Client: The target is large ribosomal subunit protein uL23 from Chthonomonas.

Target sequence: MRDPHEIIERPLLTEKTNAQAGLNKYHFRVRLDANKFEIAQAIQTIYAHQGVKVLSVNTMRVKGKKRRALVRGGKPGYSPTWKKAIVTTDRPLTLFEGV

Starting binder: GDDDDDDSPLIAQEVEYKNRTYQLFFYIDKGKQRVAVMDEKGKFYPPAVISSKADGVAYMKRLIDAQ

Here is the predicted structure of the unmutated complex.
Amino acid sequence: MRDPHEIIERPLLTEKTNAQAGLNKYHFRVRLDANKFEIAQAIQTIYAHQGVKVLSVNTMRVKGKKRRALVRGGKPGYSPTWKKAIVTTDRPLTLFEGV
Amino acid sequence: GDDDDDDSPLIAQEVEYKNRTYQLFFYIDKGKQRVAVMDEKGKFYPPAVISSKADGVAYMKRLIDAQ
């Protein structure tokens, strides 16, 4: 397994994701090449101390915002594609712990 | 590319067998239902094509019995 912190880049914290945290659903930005198994394993490794078990993992590619044409050919560009993971857990997960 | 089938969820089920706990991860890949088994140490075993979740549990038991 790769370093779990290379797989899980950061939690996504918005008004919508905070509402879903009450349903034990947590949104993360993950490496684009990460698969669902790596993500499940990484989450359980990073948060093992909370006794969390992963119940499901969904992933999706998120296309970046459309931008004005930037270079070469004059095509409109997009900010980079990234991958989002929605992880459901069997118990509440504390995303930030001071230690 | 753009036609990646990443919207197929990975669904976990925990199963106790012979005093050990295993996580079974169910998913769809290439149009077929599959299971991957993970033991308590985080080791994944080879996945298998299955017909149902019960078939996945049976596969896990056969896999462990063959250890």

Consultant: Every structure and binding outcome here is a computed prediction, not a measurement.

Client: Does isoleucine in place of the binder's Glu14 give the target a stronger partner?

Consultant: Yes, a much stronger predicted partner, and it becomes the reference. Glu14, on the binder's first strand, forms a salt bridge with target Lys53. Isoleucine instead packs against target Leu55, while binder Thr21 and Gln23 settle against Lys53. A nonpolar, strand-favoring side chain apparently suits this spot better than a charge.

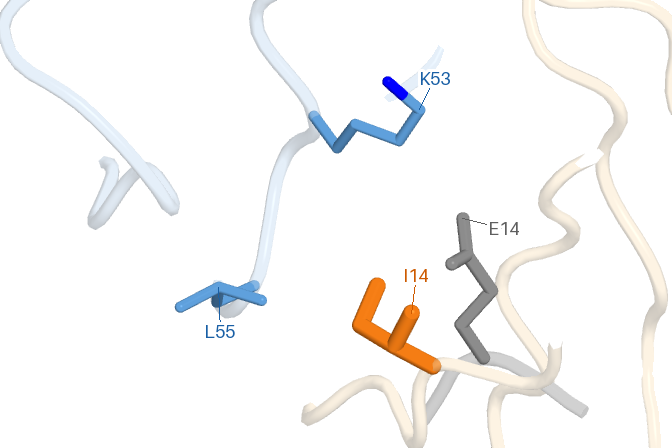
Isoleucine in place of Glu14 near target Lys53 and Leu55, with the old side chain gray, the new one orange and target residues blue. The close-ups each come from a single predicted structure, whose polar contacts are dashed; only those that persist from model to model count as bonds in the text.

Client: Which way does affinity move with glutamate in place of Asp2, valine in place of Ala12, lysine in place of Glu40 and arginine in place of Phe44?

Consultant: Sharply downward in the prediction. Val12 keeps its backbone hydrogen bond to target Leu55, but the other three positions lose steady contact. Losing Phe44's packing on target Phe37 and Gln41 may matter, though no mutation is isolated.

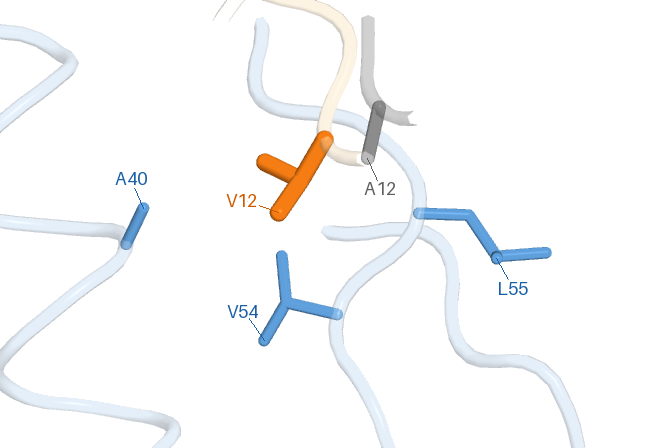
Valine in place of Ala12, with target Ala40, Val54 and Leu55.

Client: How would serine in place of Ala12, tyrosine in place of Phe25, phenylalanine in place of Tyr27 and valine in place of Phe44 change the interaction?

Consultant: They are predicted to weaken it greatly. Ser12 and Tyr25 add hydrogen bonds, and Phe27 still meets target Phe37. But the smaller Val44 no longer reaches target Gln41, and Ile14 leaves target Leu55. The new polar contacts seem not to repay the lost packing.

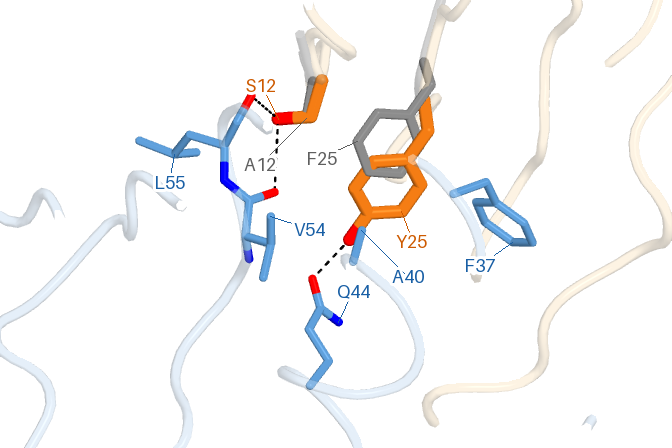
Tyrosine in place of Phe25 and serine in place of Ala12, with target Phe37, Ala40, Gln44, Val54 and Leu55.

Client: Do glutamates in place of Asp2 and Asp6, with tyrosines in place of Ala36 and Asp39, weaken or strengthen the association?

Consultant: They weaken the modelled association greatly. The binder's acidic tail loses salt bridges to target Lys83 and Lys36. Tyr36, on the third strand, gains a hydrogen bond to target Gln41, but may crowd binder Phe44, which comes off target Phe37.

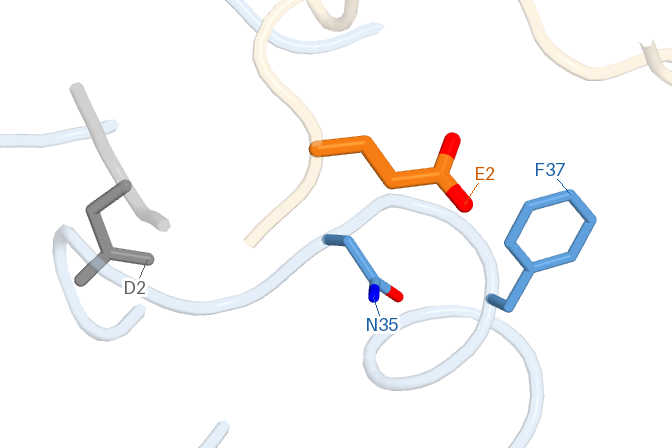
Glutamate in place of Asp2 near target Asn35 and Phe37, with the old binder laid onto the new pose.

Client: Does threonine in place of Phe25 make this a weaker binder?

Consultant: Yes, far weaker by prediction, with no reliable bound arrangement. Phe25, on the second strand, only grazes target Phe37, Ala40 and Val54. Its ring may fill space or support the binder's sheet in a way small, polar threonine cannot.

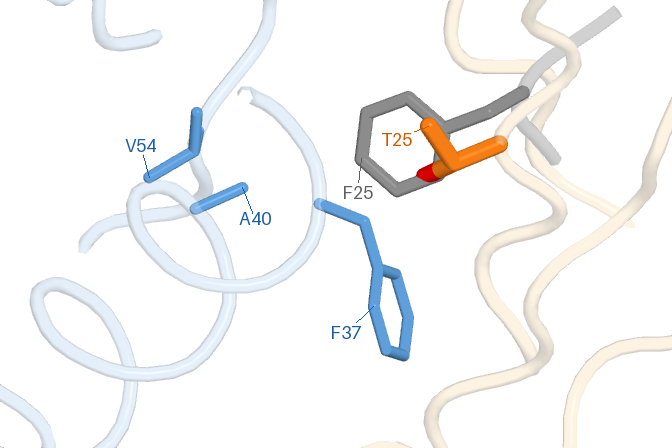
Threonine in place of Phe25, with target Phe37, Ala40 and Val54.

Client: Glutamate in place of Asp5, leucine in place of Gln23, histidine in place of Phe25 and isoleucine in place of Tyr27: keep or toss?

Consultant: Toss; predicted binding worsens. Leucine cannot make Gln23's hydrogen bonds to target Gln44 and the Val54 backbone. His25 picks up the latter, and Ile27 packs on target Lys36 and Phe37, but the binder shifts and Ile14 loses target Leu55.

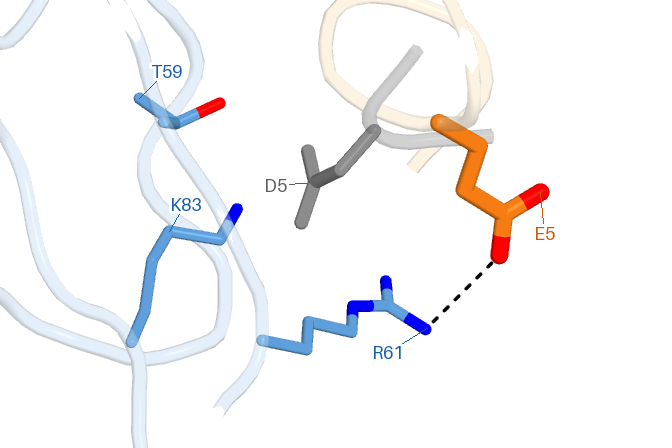
Glutamate in place of Asp5, with target Thr59, Arg61 and Lys83.

Client: Do alanines in place of Asp7 and Leu10, isoleucine in place of Ala12 and glutamate in place of Asp39 make a stronger partner than the reference?

Consultant: No, a much weaker predicted one, without a dependable pose. Leu10 and Ala12 pair through their backbones with target Val57 and Leu55. Shrinking one and enlarging the other could upset that pairing, and alanine offers little to replace Leu10's packing on target Lys36 and Phe37.

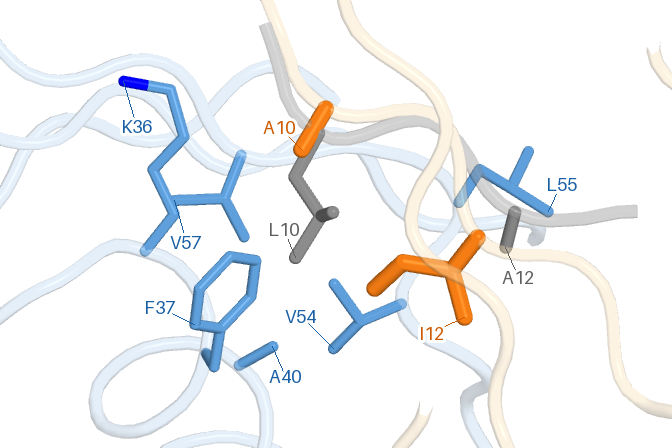
Alanine in place of Leu10 and isoleucine in place of Ala12, with target Lys36, Phe37, Ala40, Val54, Leu55 and Val57.

Client: Where does affinity go with proline in place of Asp6, tyrosine in place of Asp7, isoleucine in place of Leu10 and arginine in place of Lys43?

Consultant: Upward in the prediction, so this is the new reference. Ile10 keeps leucine's contacts and adds packing on target Val57. Pro6 trades a salt bridge with target Lys36 for contacts with target Asn58 and Met60, while Tyr7 and Arg43 hardly reach the target. The credit cannot be divided from this step.

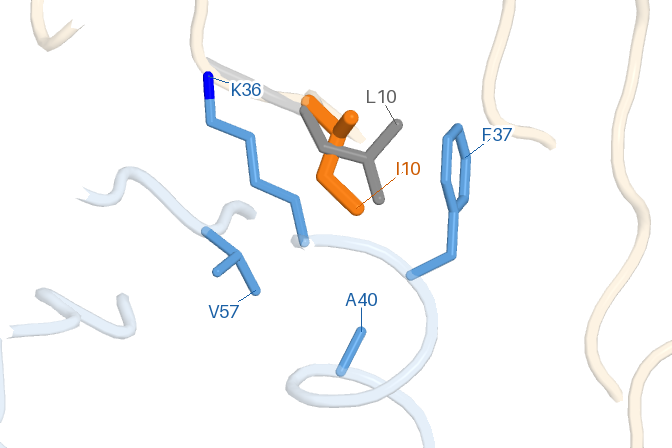
Isoleucine in place of Leu10, with target Lys36, Phe37, Ala40 and Val57.

Client: How would asparagine in place of Tyr7 change the interaction?

Consultant: It is expected to weaken it, so tyrosine stays. Both tail residues merely brush target Asn58, and the contacts don't explain the difference.

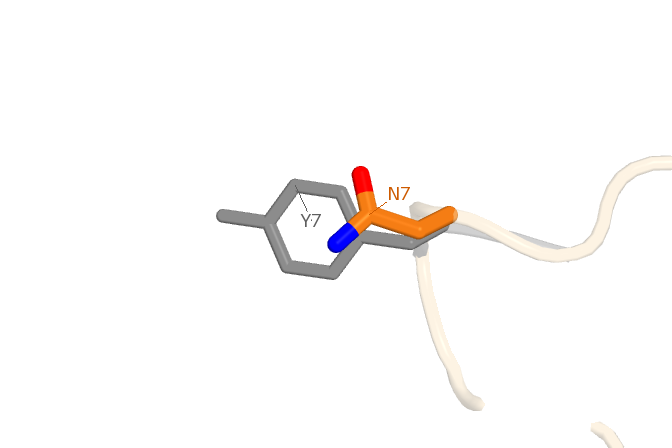
Asparagine in place of Tyr7, with no target residue close enough to draw.

Client: Do glycine in place of Asp3, glutamate in place of Asp5, valine in place of Ile10 and lysine in place of Met38 weaken or strengthen the association?

Consultant: They weaken it greatly in the model, leaving no trustworthy pose. Glycine cannot keep Asp3's salt bridge to target Lys83, valine shortens a central packing residue, and lysine puts charge where Met38 lies against target Ala40, Gln41 and Gln44. Any could contribute.

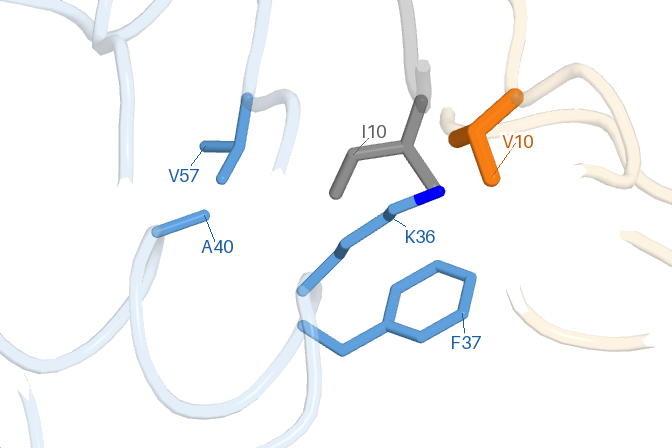
Valine in place of Ile10 near target Lys36, Phe37, Ala40 and Val57, with the variant laid onto the earlier pose.

Client: Is the binder weaker with threonine in place of Asp2, proline in place of Asp3, methionine in place of Phe25 and leucine in place of Glu40?

Consultant: Yes, predicted to be far weaker, with its placement uncertain. The tail gives up acidic groups beside a basic part of the target, and position 25 loses the ring resting on target Phe37.

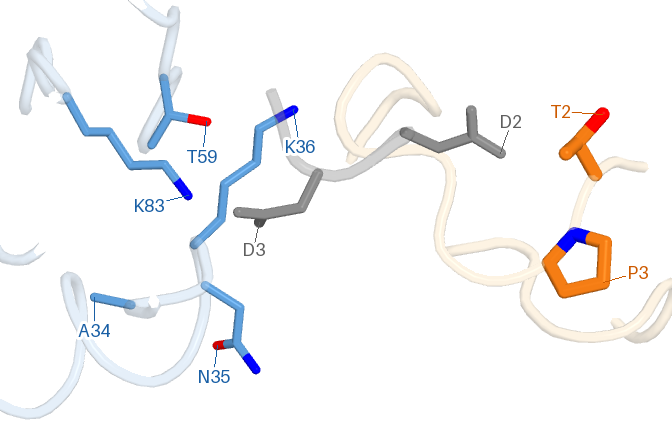
Proline in place of Asp3 and threonine in place of Asp2 near target Ala34, Asn35, Lys36, Thr59 and Lys83, with the variant laid onto the earlier pose.

Client: Leucine in place of Pro9, phenylalanine in place of Ile10, leucine in place of Ile11 and serine in place of Gly42: keep or toss?

Consultant: Toss; predicted binding worsens greatly. The strand pairing slips by one residue: Leu9 takes over Ile10's bond to target Val57, and Leu11 takes Ala12's bond to target Leu55. Proline, lacking a backbone NH, may help set the original alignment. Ser42 also loses glycine's bond to target Gln41.

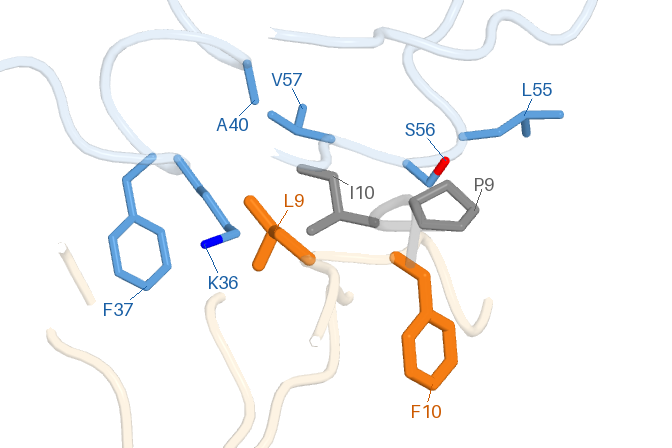
Leucine in place of Pro9 and phenylalanine in place of Ile10 near target Lys36, Phe37, Ala40, Leu55, Ser56 and Val57, with the old binder laid onto the new pose.

Client: Does glutamate in place of Asp4 give the target a stronger partner?

Consultant: No, about an equivalent one by prediction, so the reference stays. Asp4's salt bridges to target Arg61 and Lys83 give way to glancing contacts, suggesting those particular bridges are dispensable.

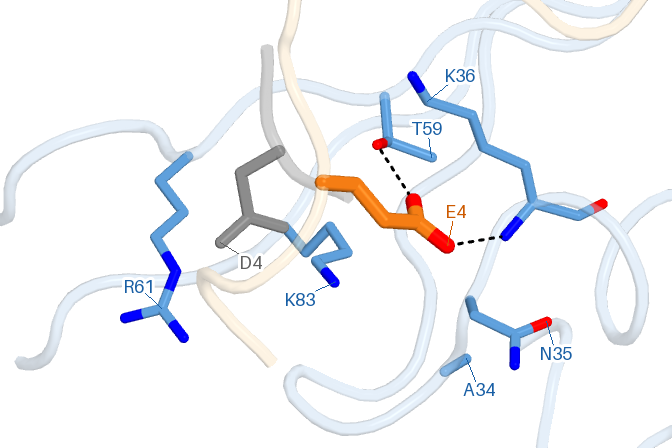
Glutamate in place of Asp4, with target Ala34, Asn35, Lys36, Thr59, Arg61 and Lys83.

Client: Which way does affinity move with aspartate in place of Pro6, leucine in place of Ile10, phenylalanine in place of Ala12 and lysine in place of Glu40?

Consultant: Steeply downward, as modelled, and no convincing pose emerges. Asp6 and Leu10 occur in the starting binder, so suspicion falls on the others: a bulky ring at the strand pairing, and a positive charge near target Lys53.

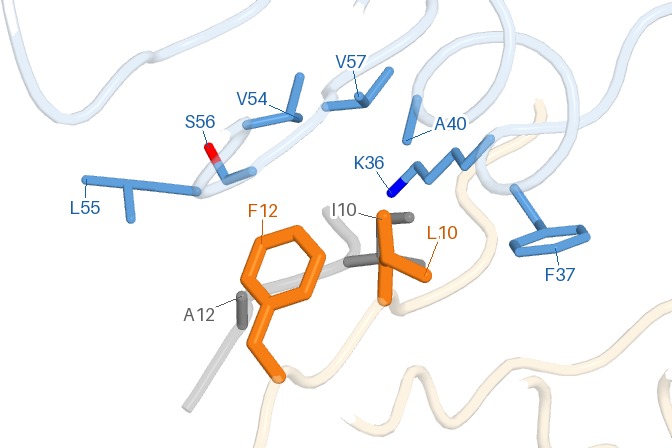
Leucine in place of Ile10 and phenylalanine in place of Ala12, with target Lys36, Phe37, Ala40 and Val54 through Val57.

Client: How would glutamine in place of Asp4, tryptophan in place of Asp5, valine in place of Pro6 and phenylalanine in place of Ile14 change the interaction?

Consultant: They should weaken it greatly, as the prediction finds no reliable pose. The tail loses charge near target Lys36, Arg61 and Lys83, and phenylalanine may fit target Leu55 less well than isoleucine.

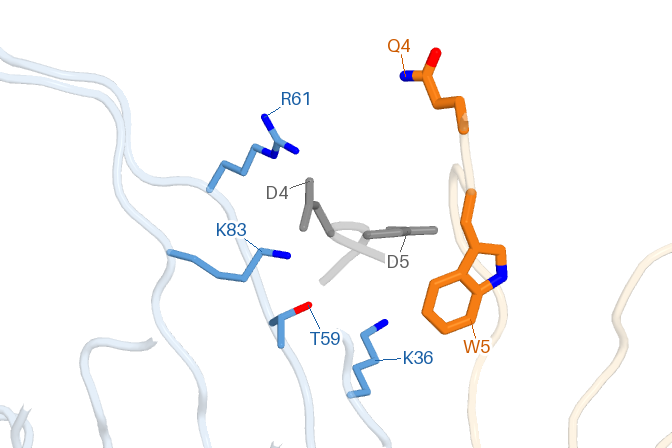
Tryptophan in place of Asp5 and glutamine in place of Asp4 near target Lys36, Thr59, Arg61 and Lys83, with the variant laid onto the earlier pose.

Client: Do asparagine in place of Asp3, arginine in place of Gln23, glutamate in place of Asp39 and arginine in place of Lys41 weaken or strengthen the association?

Consultant: They greatly weaken the computed association, and the pose is unresolved. Asparagine removes the charge paired with target Lys83. Arginine may disrupt Gln23's hydrogen bonds and be repelled by target Lys53.

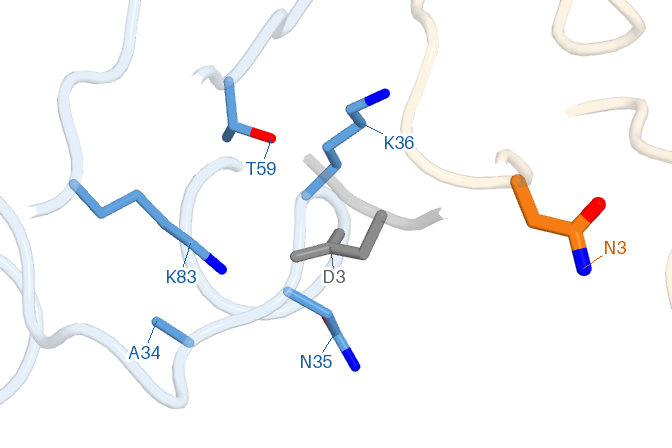
Asparagine in place of Asp3 near target Ala34, Asn35, Lys36, Thr59 and Lys83, with the variant laid onto the earlier pose.

Client: Is the binder weaker with glutamate in place of Asp2, aspartate in place of Pro6, threonine in place of Glu16 and lysine in place of Ala36?

Consultant: Not weaker; predicted to be stronger, in fact, and it becomes the reference. Glu2, Asp6 and Thr16 make no steady contact, and the binder's new Lys36 packs on target Phe37, as alanine does. The pose shifts: Asp3 and Asp4 give up contacts, while Asp5 gains packing on target Asn35 and a salt bridge to target Lys36. That rearrangement may explain the gain, but no single mutation can claim it.

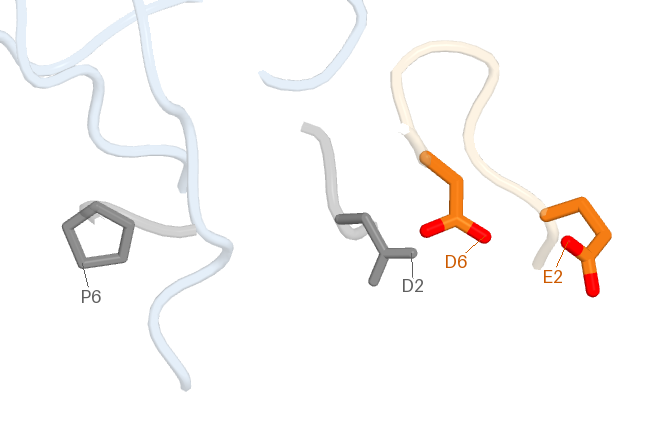
Aspartate in place of Pro6 and glutamate in place of Asp2, with the old binder laid onto the new pose and no target residue close enough to draw.

Client: Which design is best overall?

Consultant: That last one, predicted to bind far better than the start, with a confidently modelled interface.

Final binder: GEDDDDYSPIIAQIVTYKNRTYQLFFYIDKGKQRVKVMDEKGRFYPPAVISSKADGVAYMKRLIDAQ

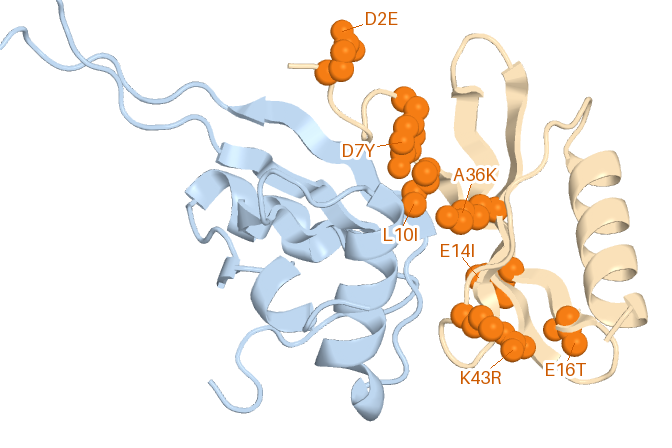
The final complex, with the target pale blue, the binder pale orange and side chains that differ from the start as orange spheres.

Client: What does this target want from a binder?

Consultant: The predictions favor a strand paired with target Leu55 and Val57. On the binder, that means isoleucine at 10, small alanine at 12 and nonpolar isoleucine at 14, with Pro9 just ahead. They favor aromatics at 25, 27 and 44 around target Phe37, and Gln23 bonding to target Gln44 and Val54. The tail does best with tyrosine at 7 and acidic character, with Asp5 reaching target Lys36 and Lys83.

Single mutations support Ile14, Phe25 and Tyr7; the rest is inferred from contacts and grouped changes. The predictions argue against a small polar residue at 25 and, less certainly, against bulk at 12, shrinking 10 or 44, stripping the tail's charge, or placing positive charge near target Lys53.